# Fitting a helical minibinder to an ABC transporter domain

Let's begin with the starting design, a 91-residue minibinder that rests its third and fourth helices against strands and loops of our target, an ABC transporter domain-containing protein from Eubacteriales. Every structure here is computed, and every effect comes from comparing predicted interfaces, with nothing measured.

Here is the target: MKLALIRDLKMYYGDRLLLDIKKLEVFSGDRIGIVGENGVGKTTLIKLLIGEITPEVGNVFLTDSYSYISQEEGFFGNCENGKIKNIFNVPDSYEEYLSGGEKIKIRIAKTLNENKSMIIADEPTSNLDALSIEKLIRELKKYKGSLLVVSHDRNFLDEICNKIVEIENGKINLYKEIYGTKK

And here is the starting binder: SELLRDIEELLREFREILERGDSGEALREARRALRARVPSLSPEALAVQDELDRLIVSYEAPDADDEIREFARLYAQRALGRIEAIARAEQ

Backbone model:
Amino acid sequence: MKLALIRDLKMYYGDRLLLDIKKLEVFSGDRIGIVGENGVGKTTLIKLLIGEITPEVGNVFLTDSYSYISQEEGFFGNCENGKIKNIFNVPDSYEEYLSGGEKIKIRIAKTLNENKSMIIADEPTSNLDALSIEKLIRELKKYKGSLLVVSHDRNFLDEICNKIVEIENGKINLYKEIYGTKK
Amino acid sequence: SELLRDIEELLREFREILERGDSGEALREARRALRARVPSLSPEALAVQDELDRLIVSYEAPDADDEIREFARLYAQRALGRIEAIARAEQ
Repeated sequence: MKLALIRDLKMYYGDRLLLDIKKLEVFSGDRIGIVGENGVGKTTLIKLLIGEITPEVGNVFLTDSYSYISQEEGFFGNCENGKIKNIFNVPDSYEEYLSGGEKIKIRIAKTLNENKSMIIADEPTSNLDALSIEKLIRELKKYKGSLLVVSHDRNFLDEICNKIVEIENGKINLYKEIYGTKK
Repeated sequence: SELLRDIEELLREFREILERGDSGEALREARRALRARVPSLSPEALAVQDELDRLIVSYEAPDADDEIREFARLYAQRALGRIEAIARAEQ
């Protein structure tokens, strides 16, 4: 079952062609790590997938059954602390007493509890300490759905992903299949 | 309500057109008729309508291949279902 499809996508940043993707497919069971240099279009690709921006040319299809972890999203005012405590052992404290890392752990735990078919994440480890990253890896290994993850943490990606896709010069390439031959 | 009944009828007609695989004037009329009513529901429904409009553009694109057309048709059907759910919830 395809959870996402990109076909013949072109996206510009000013006059520069940022993305020129002939095809990207996400099937059920795919756990894809997206890599590339800063500014190559990784976050733009996520925004196109979730519909935050519209492609100039081409088509993007994404399942309704997804959860999104934004790099920039912190704790929002509708915190439901008691519902998430068990995953990361975060205390039920007032929001102003929670560290930035604790707020991010609560959001990640909430996302995992939604049980969607797919998780899309933009740099989910960037504000976590090593112990929290290890806990996140363990929880993502238990998660049975598909993943699409942008990260600079190669060890993290190697632990949780079964495919690595690189964005280079606006194009995507299957860089590695972690459990088998490169496709 | 009269709005709900109008929308449910438009959705039924739109689904039938998509199920047959039709394109052309009947599909464009169905889209326009639904677009005229959906803003009265809510901003959430309008956002889904905007998505539906883009899907119909993809569906009818002259250079769409069979895969694009089938995905656009499938996702348009799902968007119609989301509009129906929103309309029923606001009854």

Helix 4 makes most of the contact. Its I68 lies against target R7 and N59, its F71 against target K2, L5 and F61, and its Y75 against target F61 and L62. Binder E67 forms salt bridges with target K2 and R7 and touches L5, though it also sits near the like-charged target E25. From the preceding loop, binder D65 pairs with target R7. On helix 3, S58 hydrogen-bonds to target N59, and R54 leans on target T54.

In each trial we mutate the binder and compare it with the best design so far, which I'll call the baseline.

## 1. I68→Y and F71→Y

This pair, compared with the starting design, is predicted to reduce affinity for the target sharply. Both positions sit on helix 4, with the isoleucine against target R7 and N59 and the phenylalanine against target K2, L5 and F61. The variant has no reliable docked arrangement, so we can't read new contacts. Extra bulk and hydroxyl groups may be hard to fit here, but we can't say which tyrosine is responsible. We keep the starting design.

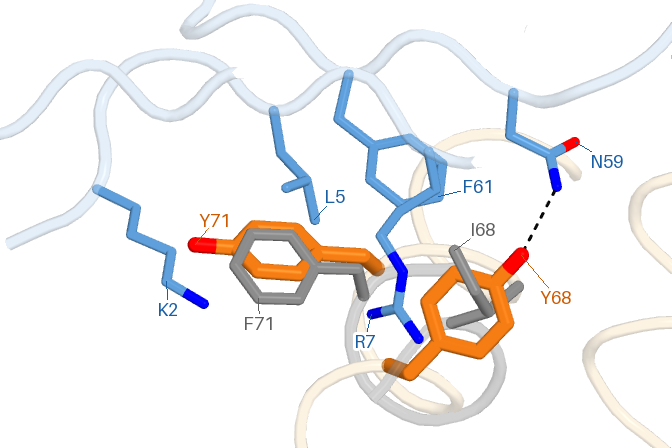
Binder I68→Y and F71→Y near target K2, L5, R7, N59 and F61, with old side chains in gray, new ones in orange and target residues in blue. Here and below, any dashes link polar atoms that lie close in one sampled model; the discussion ignores those that don't recur across predictions.

## 2. Y75→F and R78→E

Introduced into this binder, these helix 4 mutations are a predicted improvement for binding. Without its hydroxyl, residue 75 keeps target F61 and L62 and adds L3 and T63, suggesting that a plain ring settles in better. The arginine at 78 only grazed target T63 and D64. The glutamate lies against both and hydrogen-bonds to T63 and the D64 backbone, despite D64's like charge.

Elsewhere, binder E67 trades target K2 for K23, binder I68 reaches target F61, and binder R82 settles against target D64. Either mutation could be helping, and both enter the baseline.

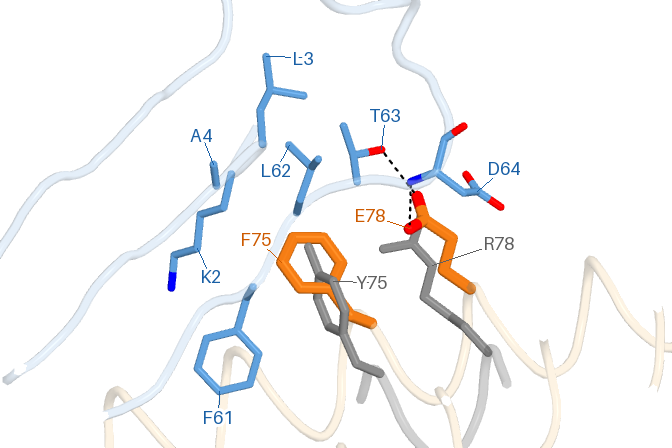
Binder Y75→F and R78→E beside target L3, F61, L62, T63 and D64.

## 3. S58→V and F75→Y

This combination is worth a look, because it greatly impairs predicted binding. On helix 3, S58 touches target F61 and hydrogen-bonds to N59, which a valine side chain cannot do. The tyrosine returns a hydroxyl to the ring beside target L3, F61, L62 and T63. No convincing complex emerges. Since the starting design docks with Y75, tyrosine alone is not an obvious explanation. The baseline stands.

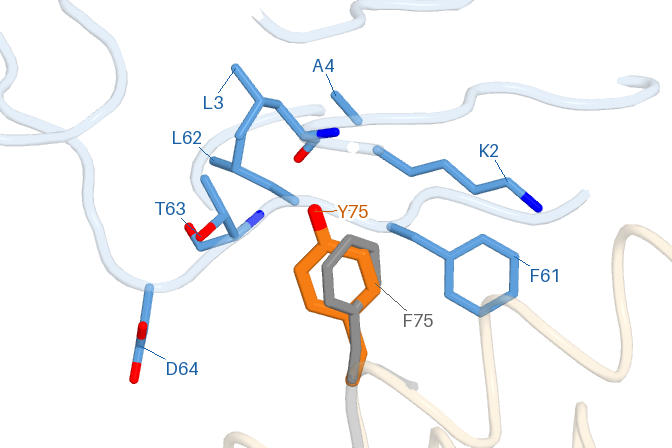
Binder F75→Y near target L3, F61, L62 and T63, with the variant laid onto the earlier design's pose.

## 4. A72→T and L74→M

Against the baseline, A72→T with L74→M lowers predicted affinity by a wide margin. Both are on helix 4, where A72 rests on target F61 and L74 just brushes target K2. The variant's placement is too uncertain to interpret. Threonine is branched and less comfortable in a helix than alanine, so it might crowd F61, but that is an inference. We take neither mutation forward.

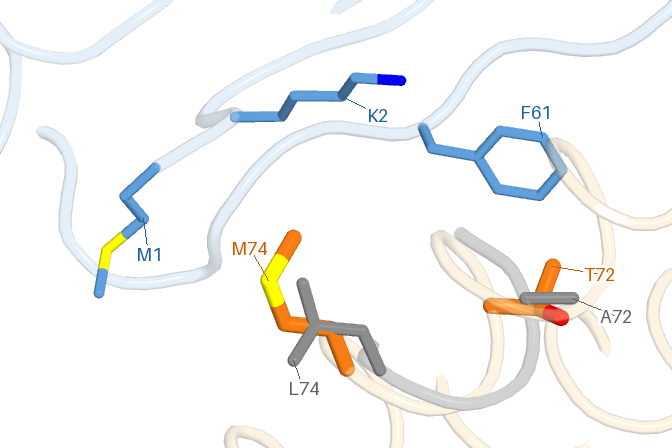
Binder A72→T and L74→M with target M1, K2 and F61.

## 5. I68→V and L74→M

With I68→V and L74→M in place, predicted binding falls. The valine, one carbon shorter than isoleucine, holds on to target R7 and F61 but loses N59. The methionine now makes fuller contact with target K2, so the lost reach at 68 is a plausible cost. Notice also that M74 can be part of a docked complex, which turns suspicion in the previous trial toward T72. The baseline is unchanged.

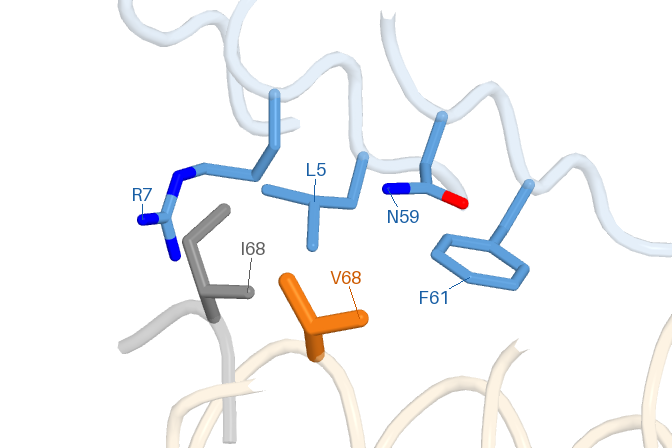
Binder I68→V among target L5, R7, N59 and F61.

## 6. L74→A and E78→D

As a result of L74→A and E78→D, predicted affinity is lost. The alanine gives up only a glancing touch on target K2. The aspartate gives up much more, as the hydrogen bonds and packing with target T63 and D64 disappear. Its charge matches glutamate's, so the missing methylene probably leaves it short of that loop. We retain L74 and E78.

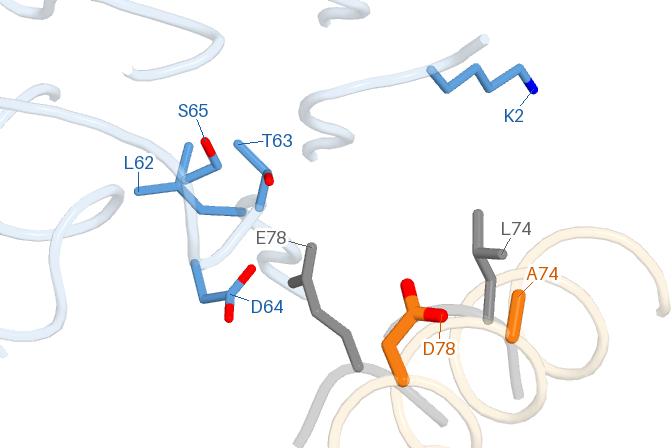
Binder L74→A and E78→D near target K2, T63 and D64.

## 7. E51→R and A72→R

These two arginines, compared with the baseline, are predicted to reduce affinity. On helix 3, E51 hardly reached target L62, whereas R51 forms a salt bridge with target D64. R72 touches target F61, as the alanine did.

The losses are elsewhere. Binder R82 gives up its packing and salt bridge with target D64 and ends up near the like-charged target K116, while binder S58 loses its hydrogen bond to target N59. A new salt bridge, then, need not mean a better interface. We set this pair aside.

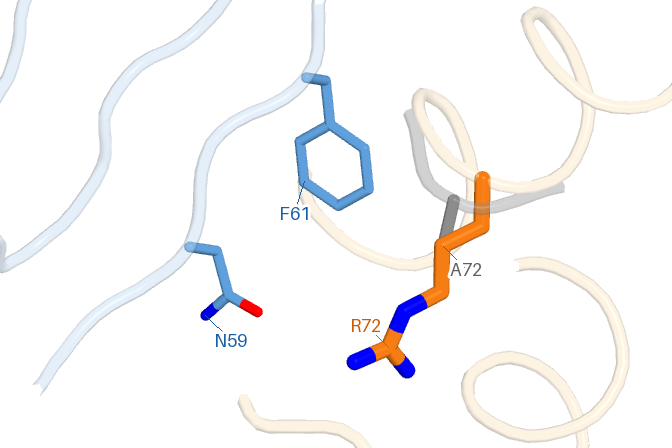
Binder A72→R beside target N59 and F61.

## 8. D65→E

Introduced on its own, D65→E is a major setback for predicted binding. This aspartate, in the binder's loop before helix 4, forms a salt bridge with target R7. Glutamate keeps the charge and adds just one methylene, yet the binder no longer finds a dependable position. Perhaps the bridge needs that exact reach, or aspartate helps shape the loop and start the helix. The contacts can't settle this, and D65 stays.

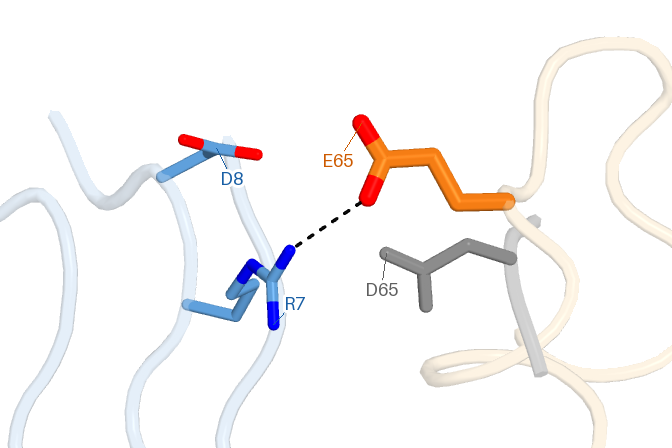
Binder D65→E near target R7 and D8.

## 9. E51→R

E51→R by itself deserves a look, because it improves predicted binding. Where the glutamate only skimmed target L62, the arginine hydrogen-bonds to the L62 backbone, lies against target D64 and forms a salt bridge with it. A long, positive side chain seems well matched to this acidic spot, even though binder S58 loses its bond to target N59 and binder R82 its packing on D64.

Trial 7 differs only by A72→R, so we can assign that setback to the arginine at 72, perhaps too bulky beside target F61. R51 joins the baseline.

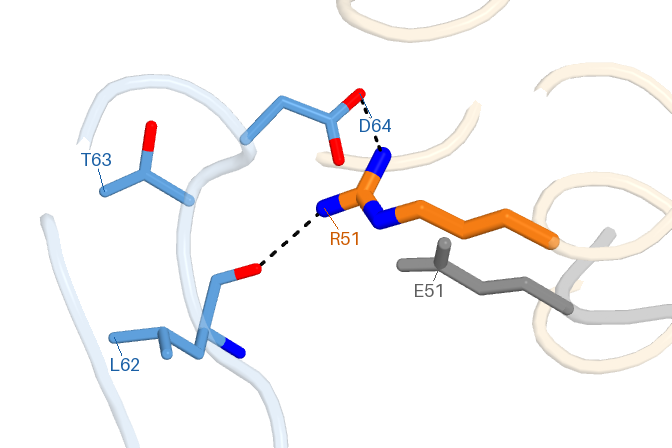
Binder E51→R beside target L62, T63 and D64.

## 10. F71→T and A79→L

Relative to the baseline, F71→T with A79→L raises predicted affinity. Threonine is much smaller than phenylalanine, yet it keeps contact with target K2, L5 and F61 and adds a hydrogen bond to K2. Farther along helix 4, the leucine reaches target D64, where alanine had no lasting contact.

Around them, binder E67 regains its salt bridge with target K2, binder F75 also touches K2, and binder S58 recovers its bond to target N59. Binder R51 loses its bond to the target L62 backbone, and E78 no longer sits so near D64's charge. Removing the ring may make room for K2, but the credit belongs to the pair, and we carry both forward.

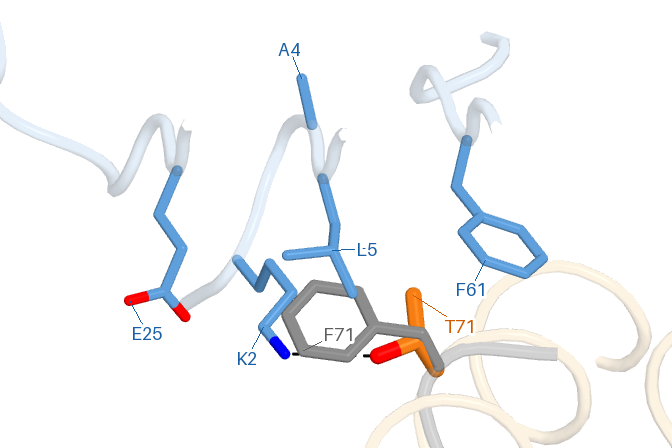
Binder F71→T among target K2, L5 and F61.

## 11. R51→H and T71→E

With R51→H and T71→E in place, modelled binding falls. Histidine is shorter than arginine and mostly uncharged, and the salt bridge to target D64 goes with nothing steady to replace it. The glutamate preserves the packing on target K2, L5 and F61 and swaps the hydrogen bond to K2 for a salt bridge, while binder F75 loses touch with K2. Either mutation could be costly, so R51 and T71 remain.

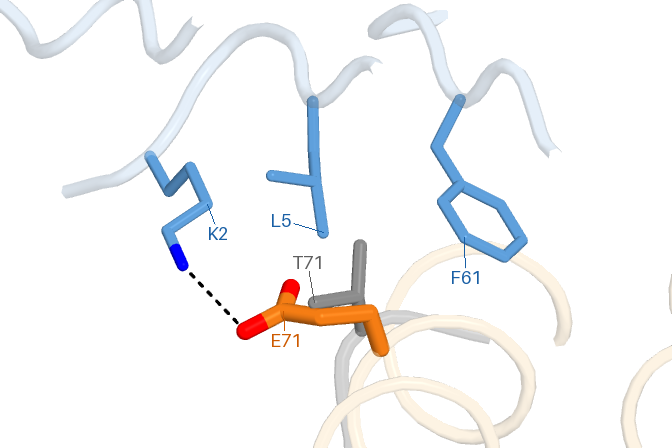
Binder T71→E with target K2, L5 and F61.

## 12. T71→D and R82→H

As a result of T71→D and R82→H, the design loses predicted affinity. Aspartate also trades the hydrogen bond with target K2 for a salt bridge and keeps the same neighbours. On helix 4, H82 touches and hydrogen-bonds to target D64 but lacks arginine's salt bridge. Binder E67 also slips off target L5.

A charge beside the greasy target L5 and F61 may be unwelcome. But both acids at 71 arrive with the loss of an arginine at D64, so we can't separate the causes. The baseline holds.

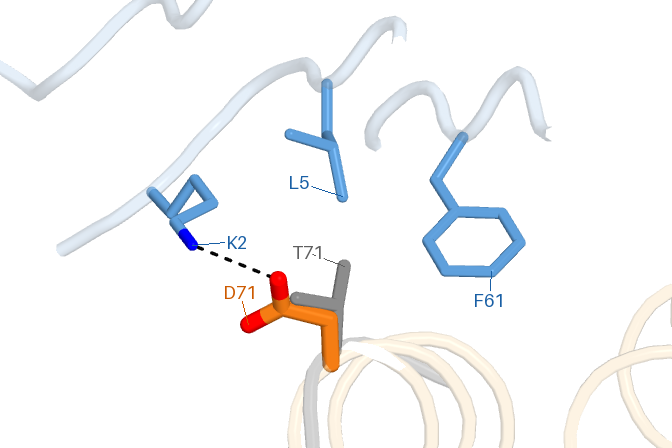
Binder T71→D with target K2, L5 and F61.

## 13. E78→Y and L79→V

This pair, compared with the baseline, is predicted to weaken affinity. The tyrosine abandons the glutamate's hydrogen bonds and packing at target T63 and D64, and only grazes target M1 and K2. The shorter valine scarcely reaches D64. Binder S58 also loses its bond to target N59, and T71 its packing on target K2. The likely problem is a looser hold on the target's loop, and we keep E78 and L79.

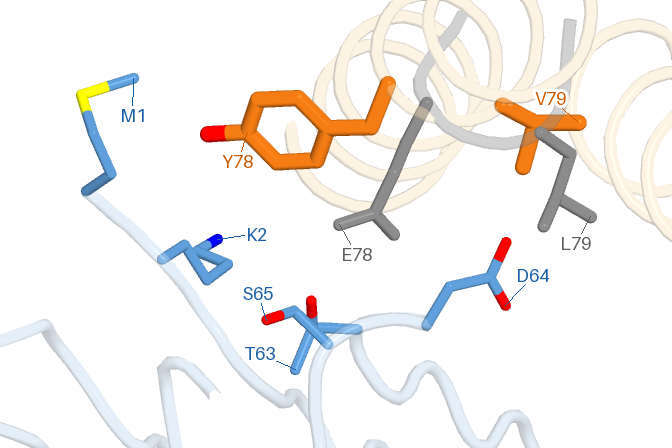
Binder E78→Y and L79→V near target M1, K2, T63 and D64.

## 14. E67→L and F75→Y

Introduced together, E67→L and F75→Y are a severe setback for predicted binding. Leucine touches target L5 and R7 and removes the like charge near target E25, but it forfeits the salt bridges to K2, R7 and K23. The tyrosine hydrogen-bonds to the backbone of target K2 and L3 and keeps F61, L62 and T63, while losing its packing on K2, L3 and A4.

The binder shifts on the target, and its T71 no longer rests against K2. The new hydrogen bonds apparently don't repay these losses. Neither mutation is kept.

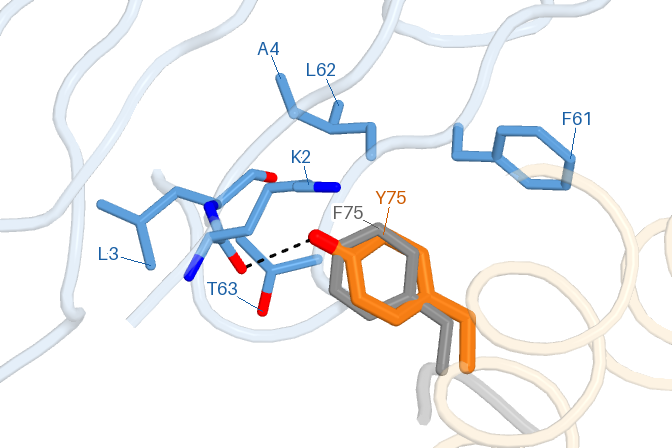
Binder F75→Y among target K2, L3, A4, F61, L62 and T63.

## 15. L55→K and I68→L

This combination merits a look, because it impairs predicted binding. On helix 3, the lysine still touches target F61, as leucine did, but brings a charge toward that ring. At 68, leucine keeps target R7 and N59 and loses F61, suggesting that branching matters as well as size. Binder S58 again loses its bond to target N59, and T71 its packing on target K2. We stay with the baseline.

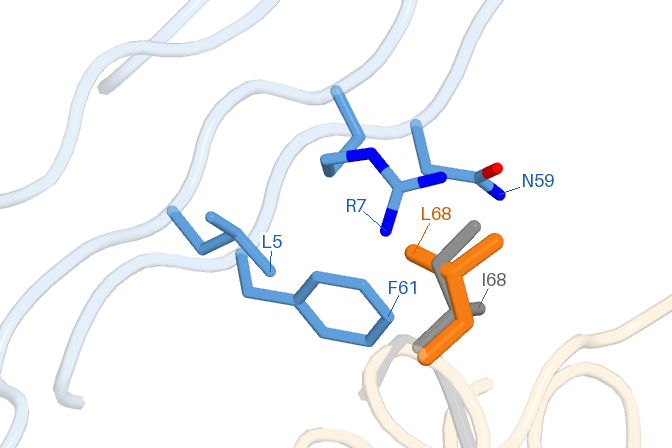
Binder I68→L among target L5, R7, N59 and F61.

## What this target wants

The best design is the one from trial 10, carrying E51→R, F71→T, Y75→F, R78→E and A79→L. Its interface is confidently modelled, and it is predicted to bind far better than the starting design.

Here is its sequence: SELLRDIEELLREFREILERGDSGEALREARRALRARVPSLSPEALAVQDRLDRLIVSYEAPDADDEIRETARLFAQELLGRIEAIARAEQ

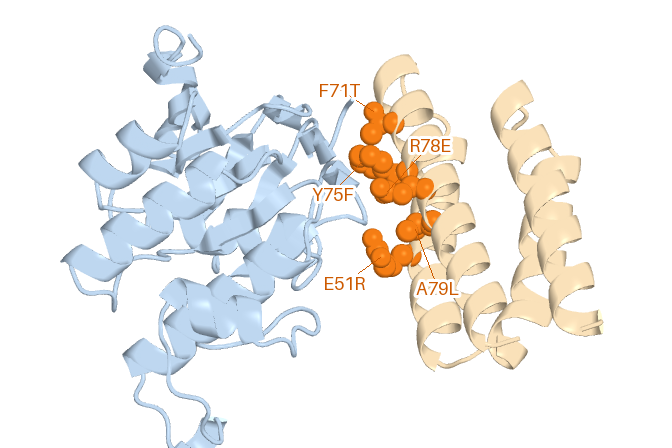
The whole final complex, with the target in pale blue, the binder in pale orange and the side chains that differ from the start as orange spheres.

The predictions favor an uncharged, closely fitted centre around target F61, built from binder L55, I68, a small A72 and the plain ring of F75. Small hydroxyl-bearing residues flank it, with binder S58 bonding to target N59 and T71 to target K2.

On the basic side of the site, they favor acids: binder D65 for target R7, and E67 for target K2, R7 and K23. At the target's T63 and D64 loop, they favor arginines at binder 51 and 82, leucine at 79, and a glutamate at 78 long enough to make hydrogen bonds.

The clearest things to avoid are lengthening binder D65 and putting arginine at 72. The predictions also lean against resizing or reshaping I68, restoring tyrosine at 75, placing an acid at 71, and giving up the charged partners of the target's K2, R7 and D64. Those lessons are less certain, because the mutations behind them come in pairs.